Designing a minibinder against an MbtH protein

A tryptophan sits on a loop of the MbtH protein from Sphingomonadales, offering its broad aromatic ring to a potential partner. The site also takes in neighboring strands and a helix that mixes charged and nonpolar side chains. This protein is our target, and the binder is a 90-residue minibinder that meets it with two helices and the loop between them.

Target sequence: MPDSITITKAPIGGRYVVTFEPRSISWPSLEFRAHGEAMRCAEARRQVHGWPIEDKTGEGRTNG

Starting binder: SREERRRRAVRELVLGIADLVVVARVMGDSEESSEADKAEMRRQIARHLRSNIARAERMLAGDLSPSDRRVLREALEEARAMLAEIEAAQ

This is the structural model for those sequences.
Amino acid sequence: MPDSITITKAPIGGRYVVTFEPRSISWPSLEFRAHGEAMRCAEARRQVHGWPIEDKTGEGRTNG
Amino acid sequence: SREERRRRAVRELVLGIADLVVVARVMGDSEESSEADKAEMRRQIARHLRSNIARAERMLAGDLSPSDRRVLREALEEARAMLAEIEAAQ
């Protein structure tokens, strides 16, 4: 069973990837063009599953 | 054991379907996302729903306990309904 929700930035294309850790084929990653969308997805997943979000992009909360 | 692995696989698939459905609804209702971004997200979710539906159908064709079969059928119905909703909006 997963125990965390991670946000990473893909090395090519600049997409933000929201992933459950550890991985499962039942819980595929989802990709977004903006960090805000990725964060909203991660928050929706946390609301349902209760797992913590780990933002690994270095962009945590961009100023704004 | 084989029974434990099968039960775990059913549980994971049920939760994976629920996750995709919730994400589609929450992100689809967002006023902060453009329609193009929602369409791309929905395409990703539809692809994953089709994969999970196929896996659910294969498991239902095999040996499942009555309770696992019932729970997986319910999840399958939900996945099919969401996929139909996405495809109708395309």
């Amino acid at each position: 069973m997963p125990d965390s929700i991670t946000i990473t930035k893909a090395p090519i294309g600049g997409r933000y990837v929201v992933t459950f850790e550890p991985r499962s084929i039942s819980w595929p990653s989802l990709e977004f063009r903006a960090h805000g969308e990725a964060m909203r997805c991660a928050e929706a997943r946390r609301q349902v599953h209760g797992w913590p979000i780990e933002d690994k992009t270095g962009e945590g909360r961009t100023n704004g | 054991s084989r029974e434990e692995r099968r039960r775990r696989a059913v549980r994971e698939l049920v939760l994976g379907i629920a996750d995709l459905v919730v994400v589609a609804r929450v992100m689809g209702d967002s006023e902060e996302s453009s329609e193009a971004d929602k369409a791309e997200m929905r395409r990703q979710i539809a692809r994953h729903l089709r994969s999970n539906i196929a896996r659910a159908e294969r498991m239902l064709a095999g040996d499942l306990s009555p309770s696992d079969r019932r729970v997986l059928r319910e999840a399958l119905e939900e996945a099919r309904a969401m996929l139909a909703e996405i495809e109708a909006a395309q």

Every structure and outcome here is a computed prediction, untested by experiment. In each trial, a script makes one or more substitutions in the parent, meaning the best design so far.

Trial 1 is M27Q, and in this variant, predicted recognition of the target is poorer. Met27, on the binder's first helix, lies against Glu37, Arg40 and Cys41 of the target's helix. Glutamine gives these up and only grazes target Phe32, while binder Gln44 loses touch with target Leu30. The two side chains are similar in length, so the spot probably favors methionine's nonpolar character.

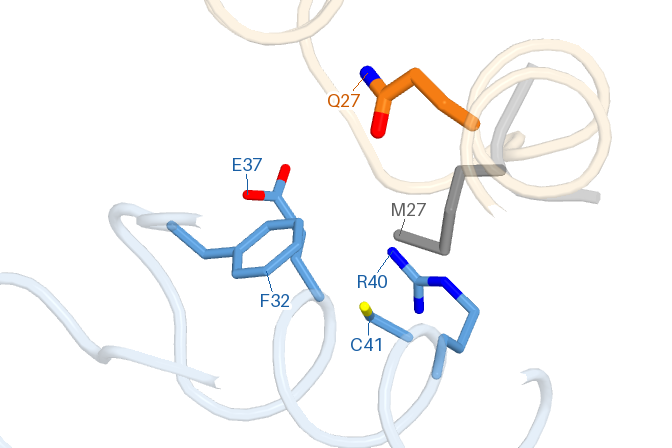
M27Q with target Phe32, Glu37, Arg40 and Cys41, showing the old side chain in gray, the new one in orange and the target's residues in blue. These views use one predicted model apiece and draw its polar contacts as dashes; only those that persist from model to model count as bonds in the text.

Carrying D19P, the modelled complex in trial 2 appears far less stable than the parent's. Asp19, in the first helix, forms a salt bridge with target Arg45, hydrogen-bonds to His49 and rests against Phe20. With proline, the binder cannot be placed reliably on the target. Proline removes the negative charge and tends to disrupt helices, and either effect could be responsible.

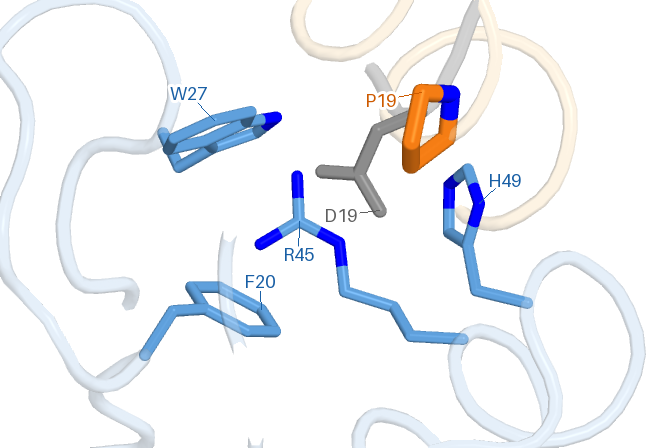
D19P with target Phe20, Trp27, Arg45 and His49.

If N52D is made, as in trial 3, binding is predicted to be better. Asn52, on the second helix, just brushes target Ile25 and Ser26, and aspartate has no lasting contact at all. Elsewhere, binder Ile45 settles against target Leu30. The benefit may be indirect, since the contacts at position 52 do not explain it. This variant becomes the parent.

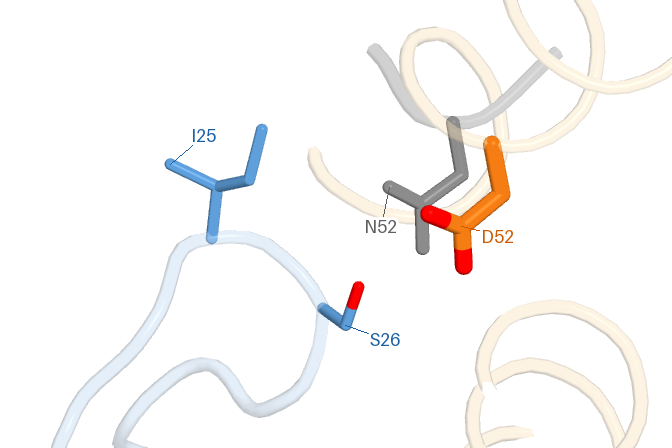
N52D with target Ile25 and Ser26.

In trial 4's L15I+D37T+Q44M variant, predicted recognition is far poorer than in the parent. Before the change, Leu15 on the first helix leans on the target's loop tryptophan, Trp27. On the second helix, binder Asp37 sits against the like-charged target Glu37, and binder Gln44 lies along target Leu30 and Glu31, hydrogen-bonding to the latter's backbone. The variant has no dependable binding arrangement, and the loss cannot be assigned to any one substitution.

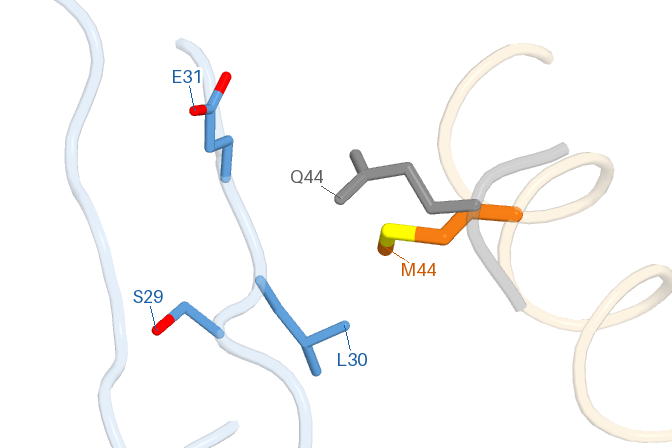
Q44M with target Ser29, Leu30 and Glu31.

Trial 5 makes Q44L alone, and the binder is expected to bind much worse. Leucine still touches target Leu30 but loses Glu31, including the backbone hydrogen bond. Binder Met41 and Ile45 also come away from target Phe32 and Leu30, although binder Val22 and Val26 gain contact with target Ala44 and Arg40. Glutamine's amide probably pins the second helix to the target's strand, a job that neither leucine nor the methionine of trial 4 can do.

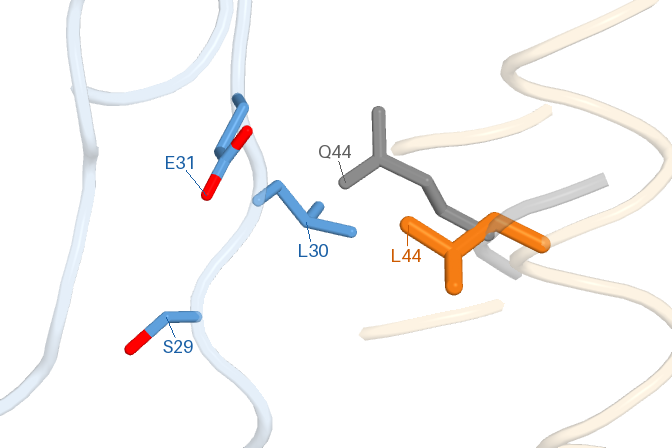
Q44L with target Ser29, Leu30 and Glu31.

In the A18K variant of trial 6, predicted recognition is essentially intact. Neither alanine nor lysine at this first-helix position keeps in contact with the target, which probably explains why a longer, charged side chain is tolerated. The parent stays as it is.

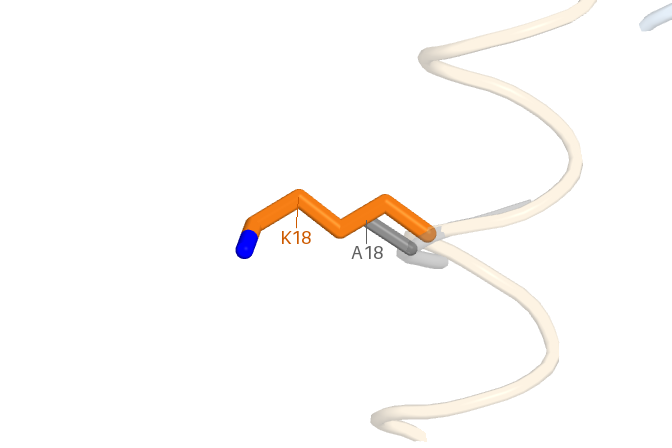
A18K, with no target residue near enough to draw.

Carrying D19E+E32M+Q44M, the complex in trial 7 is predicted to be far less stable than the parent's. Each original residue makes a polar link: Asp19 to target Arg45 and His49, Glu32 in the binder's loop to target Arg40, and Gln44 to the target's backbone. Glutamate keeps aspartate's charge but holds it farther out, and the methionines cannot replace a salt bridge or a hydrogen-bond donor. No trustworthy complex emerges to show which change matters most.

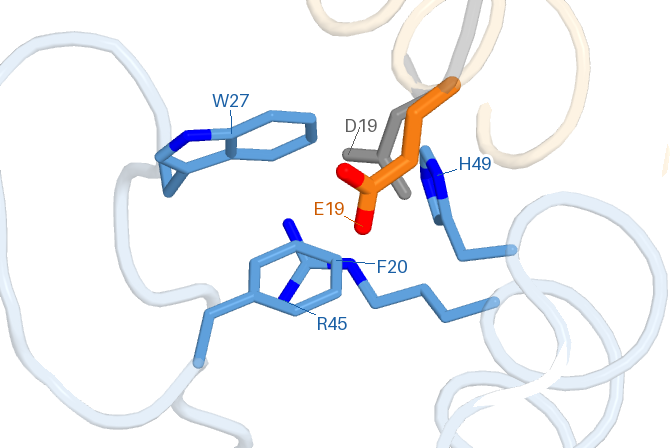
D19E, overlaid on the parent's pose, with target Phe20, Trp27, Arg45 and His49.

If E12K+D19W+D37Q is made, as in trial 8, predicted binding is much poorer. In the parent, Glu12 on the first helix touches target Met1, Asp19 pairs with target Arg45, and Asp37 abuts target Glu37. The variant's position on the target is uncertain. Replacing the Arg45 partner with a bulky, neutral ring is a plausible cause, but the binder also loses two other acids at the same time.

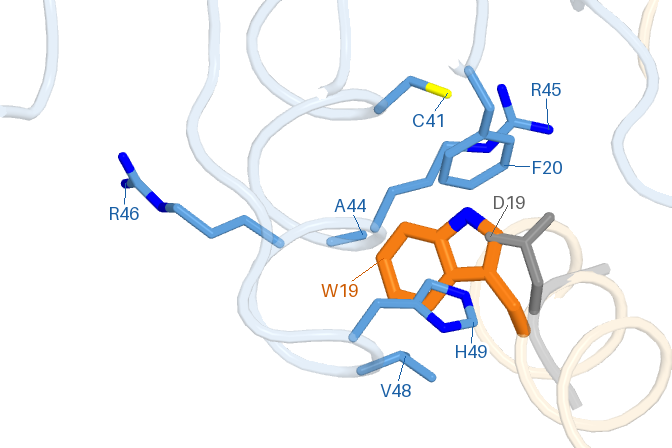
D19W, overlaid on the parent's pose, with target residues including Phe20, Arg45, Val48 and His49.

In trial 9's E31K variant, computed recognition is about equal to the parent's. This position in the binder's loop has no persistent partner on the target with either side chain, so reversing its charge seems to matter little. The parent is kept.

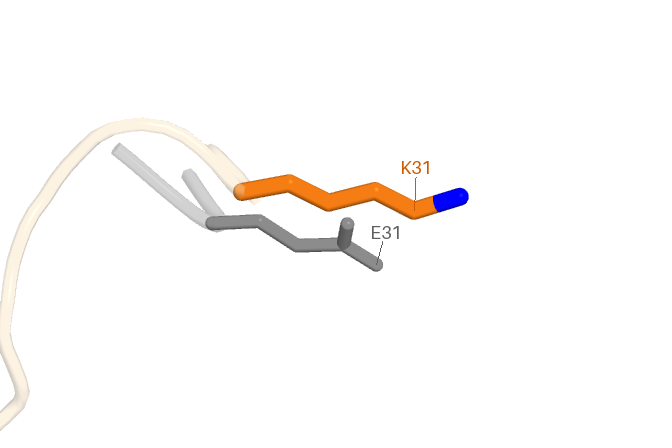
E31K, with no target residue within drawing range.

With E12V+V23S+S30W, trial 10's binder is predicted to bind far worse. In the parent's first helix, Glu12 meets target Met1 and Val23 meets target Cys41, while Ser30 in the loop skims target Arg40. The variant shortens one side chain, makes another polar and greatly enlarges the third. It finds no convincing fit, so these effects cannot be separated.

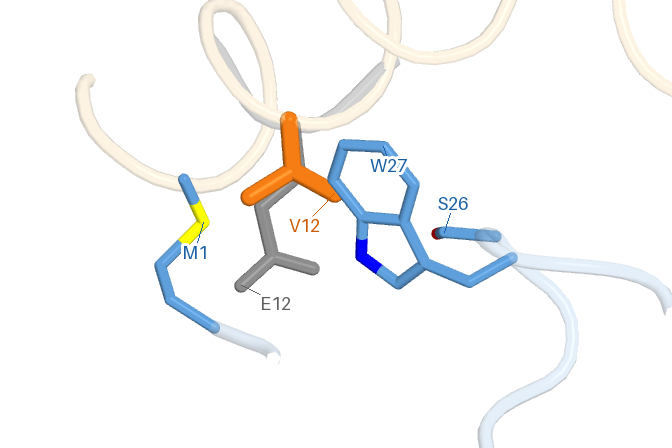
E12V, overlaid on the parent's pose, with target Met1, Ser26 and Trp27.

Trial 11 is S30N, and predicted recognition remains about the same. Asparagine reaches farther from the binder's loop and rests against target Arg40, which serine only skims. The fuller contact brings no clear gain, and the substitution is not carried forward.

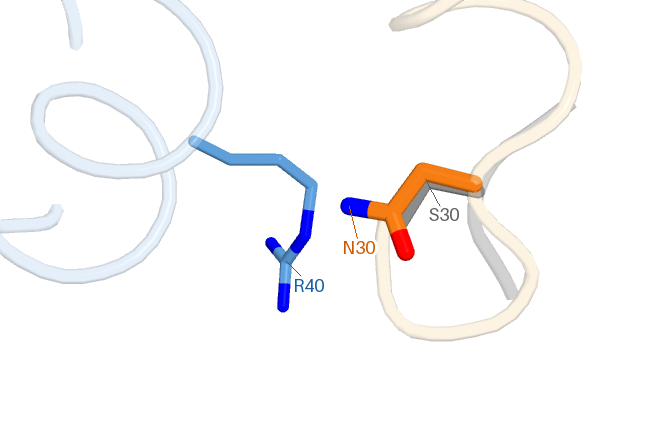
S30N with target Arg40.

Carrying E40K, the modelled complex in trial 12 appears less stable than the parent's. Glu40, on the binder's second helix, forms a salt bridge with target Arg15. Lysine loses it and puts a positive charge near target Arg33. Trading attraction for repulsion probably explains why this reversal has a cost that E31K does not.

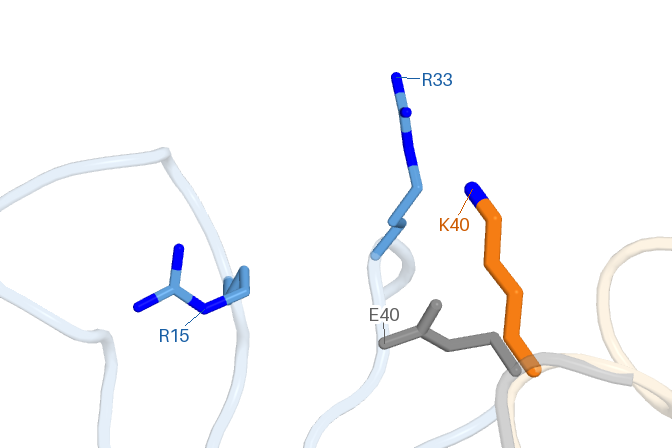
E40K with target Arg15 and Arg33.

If V23D is made, as in trial 13, binding is expected to be better. This first-helix position exchanges a nonpolar contact with target Cys41 for a salt bridge with target Arg45. Binder Glu12 also gains hydrogen bonds to target Ser24 and the Met1 backbone, along with contact to Trp27. Meanwhile, binder Asp19, Val22 and Val26 part from target Phe20, Val48 and Ala44, respectively. The new polar links seem to outweigh the lost packing, and V23D joins N52D in the parent.

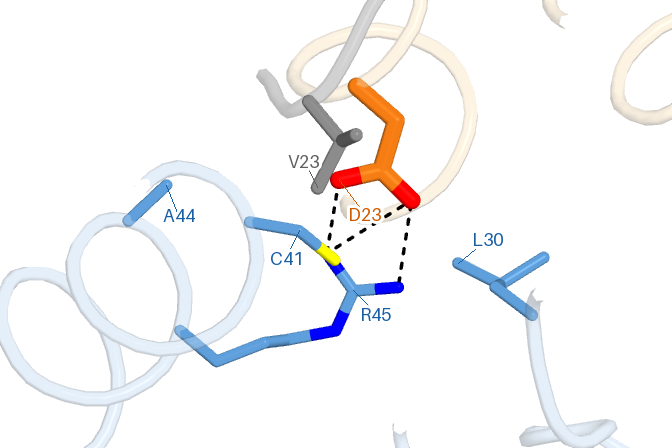
V23D with target Leu30, Cys41, Ala44 and Arg45.

In trial 14's G16I+D23V+E31K variant, predicted recognition is improved over the parent. Gly16, in the first helix, scarcely reaches target Ser26 and Trp27, whereas isoleucine nestles against both. Restoring Val23 trades the salt bridge back for the contact with target Cys41, and Lys31 stays clear of the target. Binder Asp19 regains target Phe20 but loses a hydrogen bond to Trp27, and binder Leu20 meets target Pro28. Binder Glu12 moves its hydrogen bonding from target Met1 and Ser24 to Trp27.

This variant becomes the parent. It differs from the neutral variant of trial 9 only by G16I, which points to isoleucine as the source of the gain. It probably fills space beside the tryptophan, and replacing glycine may also steady the helix.

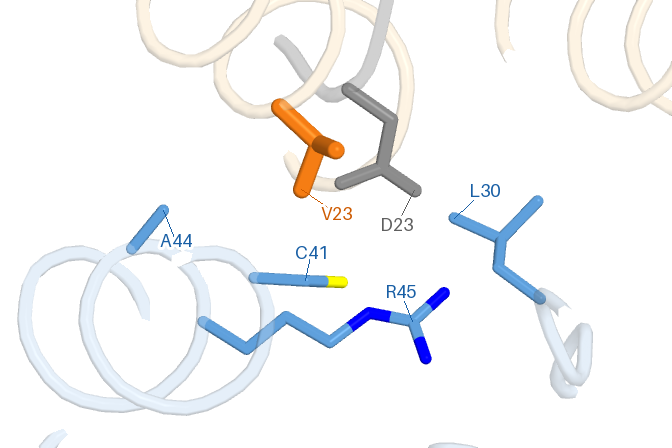
D23V with target Leu30, Cys41, Ala44 and Arg45.

With D19Q+L20F+S30P, trial 15's binder is expected to bind much worse. Glutamine removes the charge facing target Arg45, phenylalanine adds bulk where first-helix Leu20 meets target Pro28, and proline constrains the loop near target Arg40. The prediction yields no credible placement. The result fits the other losses of Asp19, though all three substitutions could contribute.

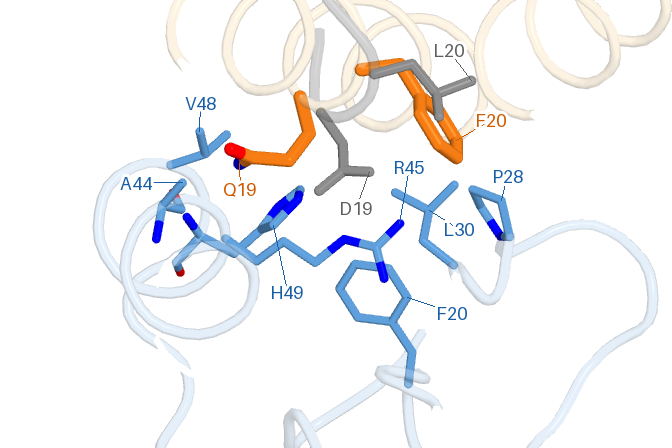
D19Q+L20F, overlaid on the parent's pose, with target residues including Phe20, Pro28, Arg45 and His49.

Carrying D37A, the modelled complex in trial 16 appears about as stable as the parent's. Asp37, on the second helix, now has a salt bridge with target Arg33 but still sits near the negative target Glu37. Alanine removes both attraction and repulsion, hardly reaching Glu37, and binder Glu40 takes up a salt bridge with Arg33. These effects may cancel, and the parent keeps Asp37.

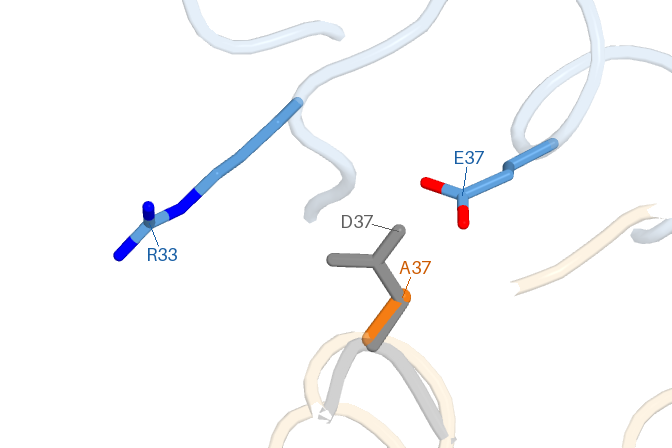
D37A with target Arg33 and Glu37.

If S33L is made, as in trial 17, predicted binding is comparable. Ser33, in the binder's loop, hydrogen-bonds to target Glu37 and Arg40. Leucine instead lies against Glu37, which binder Met27 no longer touches. The new packing may offset the lost bonds, and the parent is unchanged.

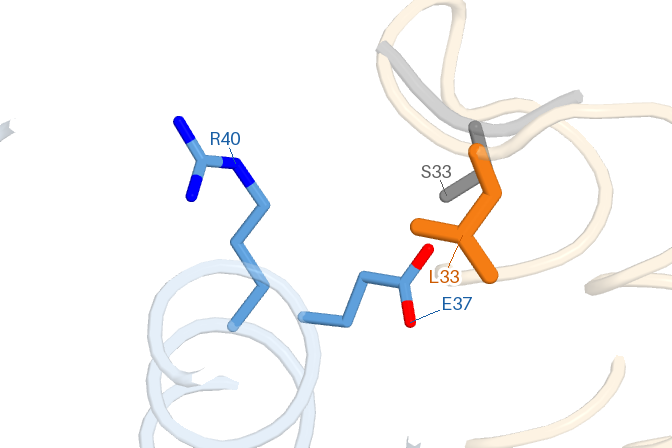
S33L with target Glu37 and Arg40.

The best design overall comes from trial 14. It carries G16I+E31K+N52D relative to the start, with valine back at position 23. It is predicted to bind far better than the starting binder, and its interface is modelled with confidence.

Final binder: SREERRRRAVRELVLIIADLVVVARVMGDSKESSEADKAEMRRQIARHLRSDIARAERMLAGDLSPSDRRVLREALEEARAMLAEIEAAQ

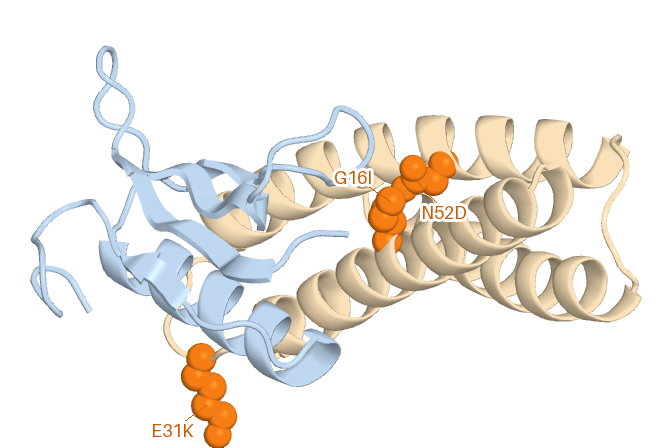
The whole final complex, with the target in pale blue, the binder in pale orange and the G16I+E31K+N52D side chains as orange spheres.

For this target, the predictions favor polar anchors surrounded by nonpolar packing. The likely anchors are an aspartate at binder position 19, facing target Arg45 and His49, and a glutamine at 44, bonding to the backbone of target Glu31. Every variant replacing either fares far worse, though only D19P and Q44L test them alone. Isoleucine is favored at 16 beside target Trp27, methionine at 27 against the target's helix, and an acid at 40 near the target's arginines. Aspartate at 52 helps for reasons that remain unclear.

Binder Leu15, Leu20, Val22, Val26, Met41 and Ile45 complete the modelled packing, though none is tested alone. Position 23 accepts valine or aspartate, with aspartate preferred alongside Gly16 and untried alongside Ile16. Positions 18, 30, 31, 33 and 37 tolerate the single substitutions tried. The predictions argue against proline at 19, a polar amide at 27, a positive charge at 40, and a nonpolar side chain in place of the hydrogen-bonding one at 44.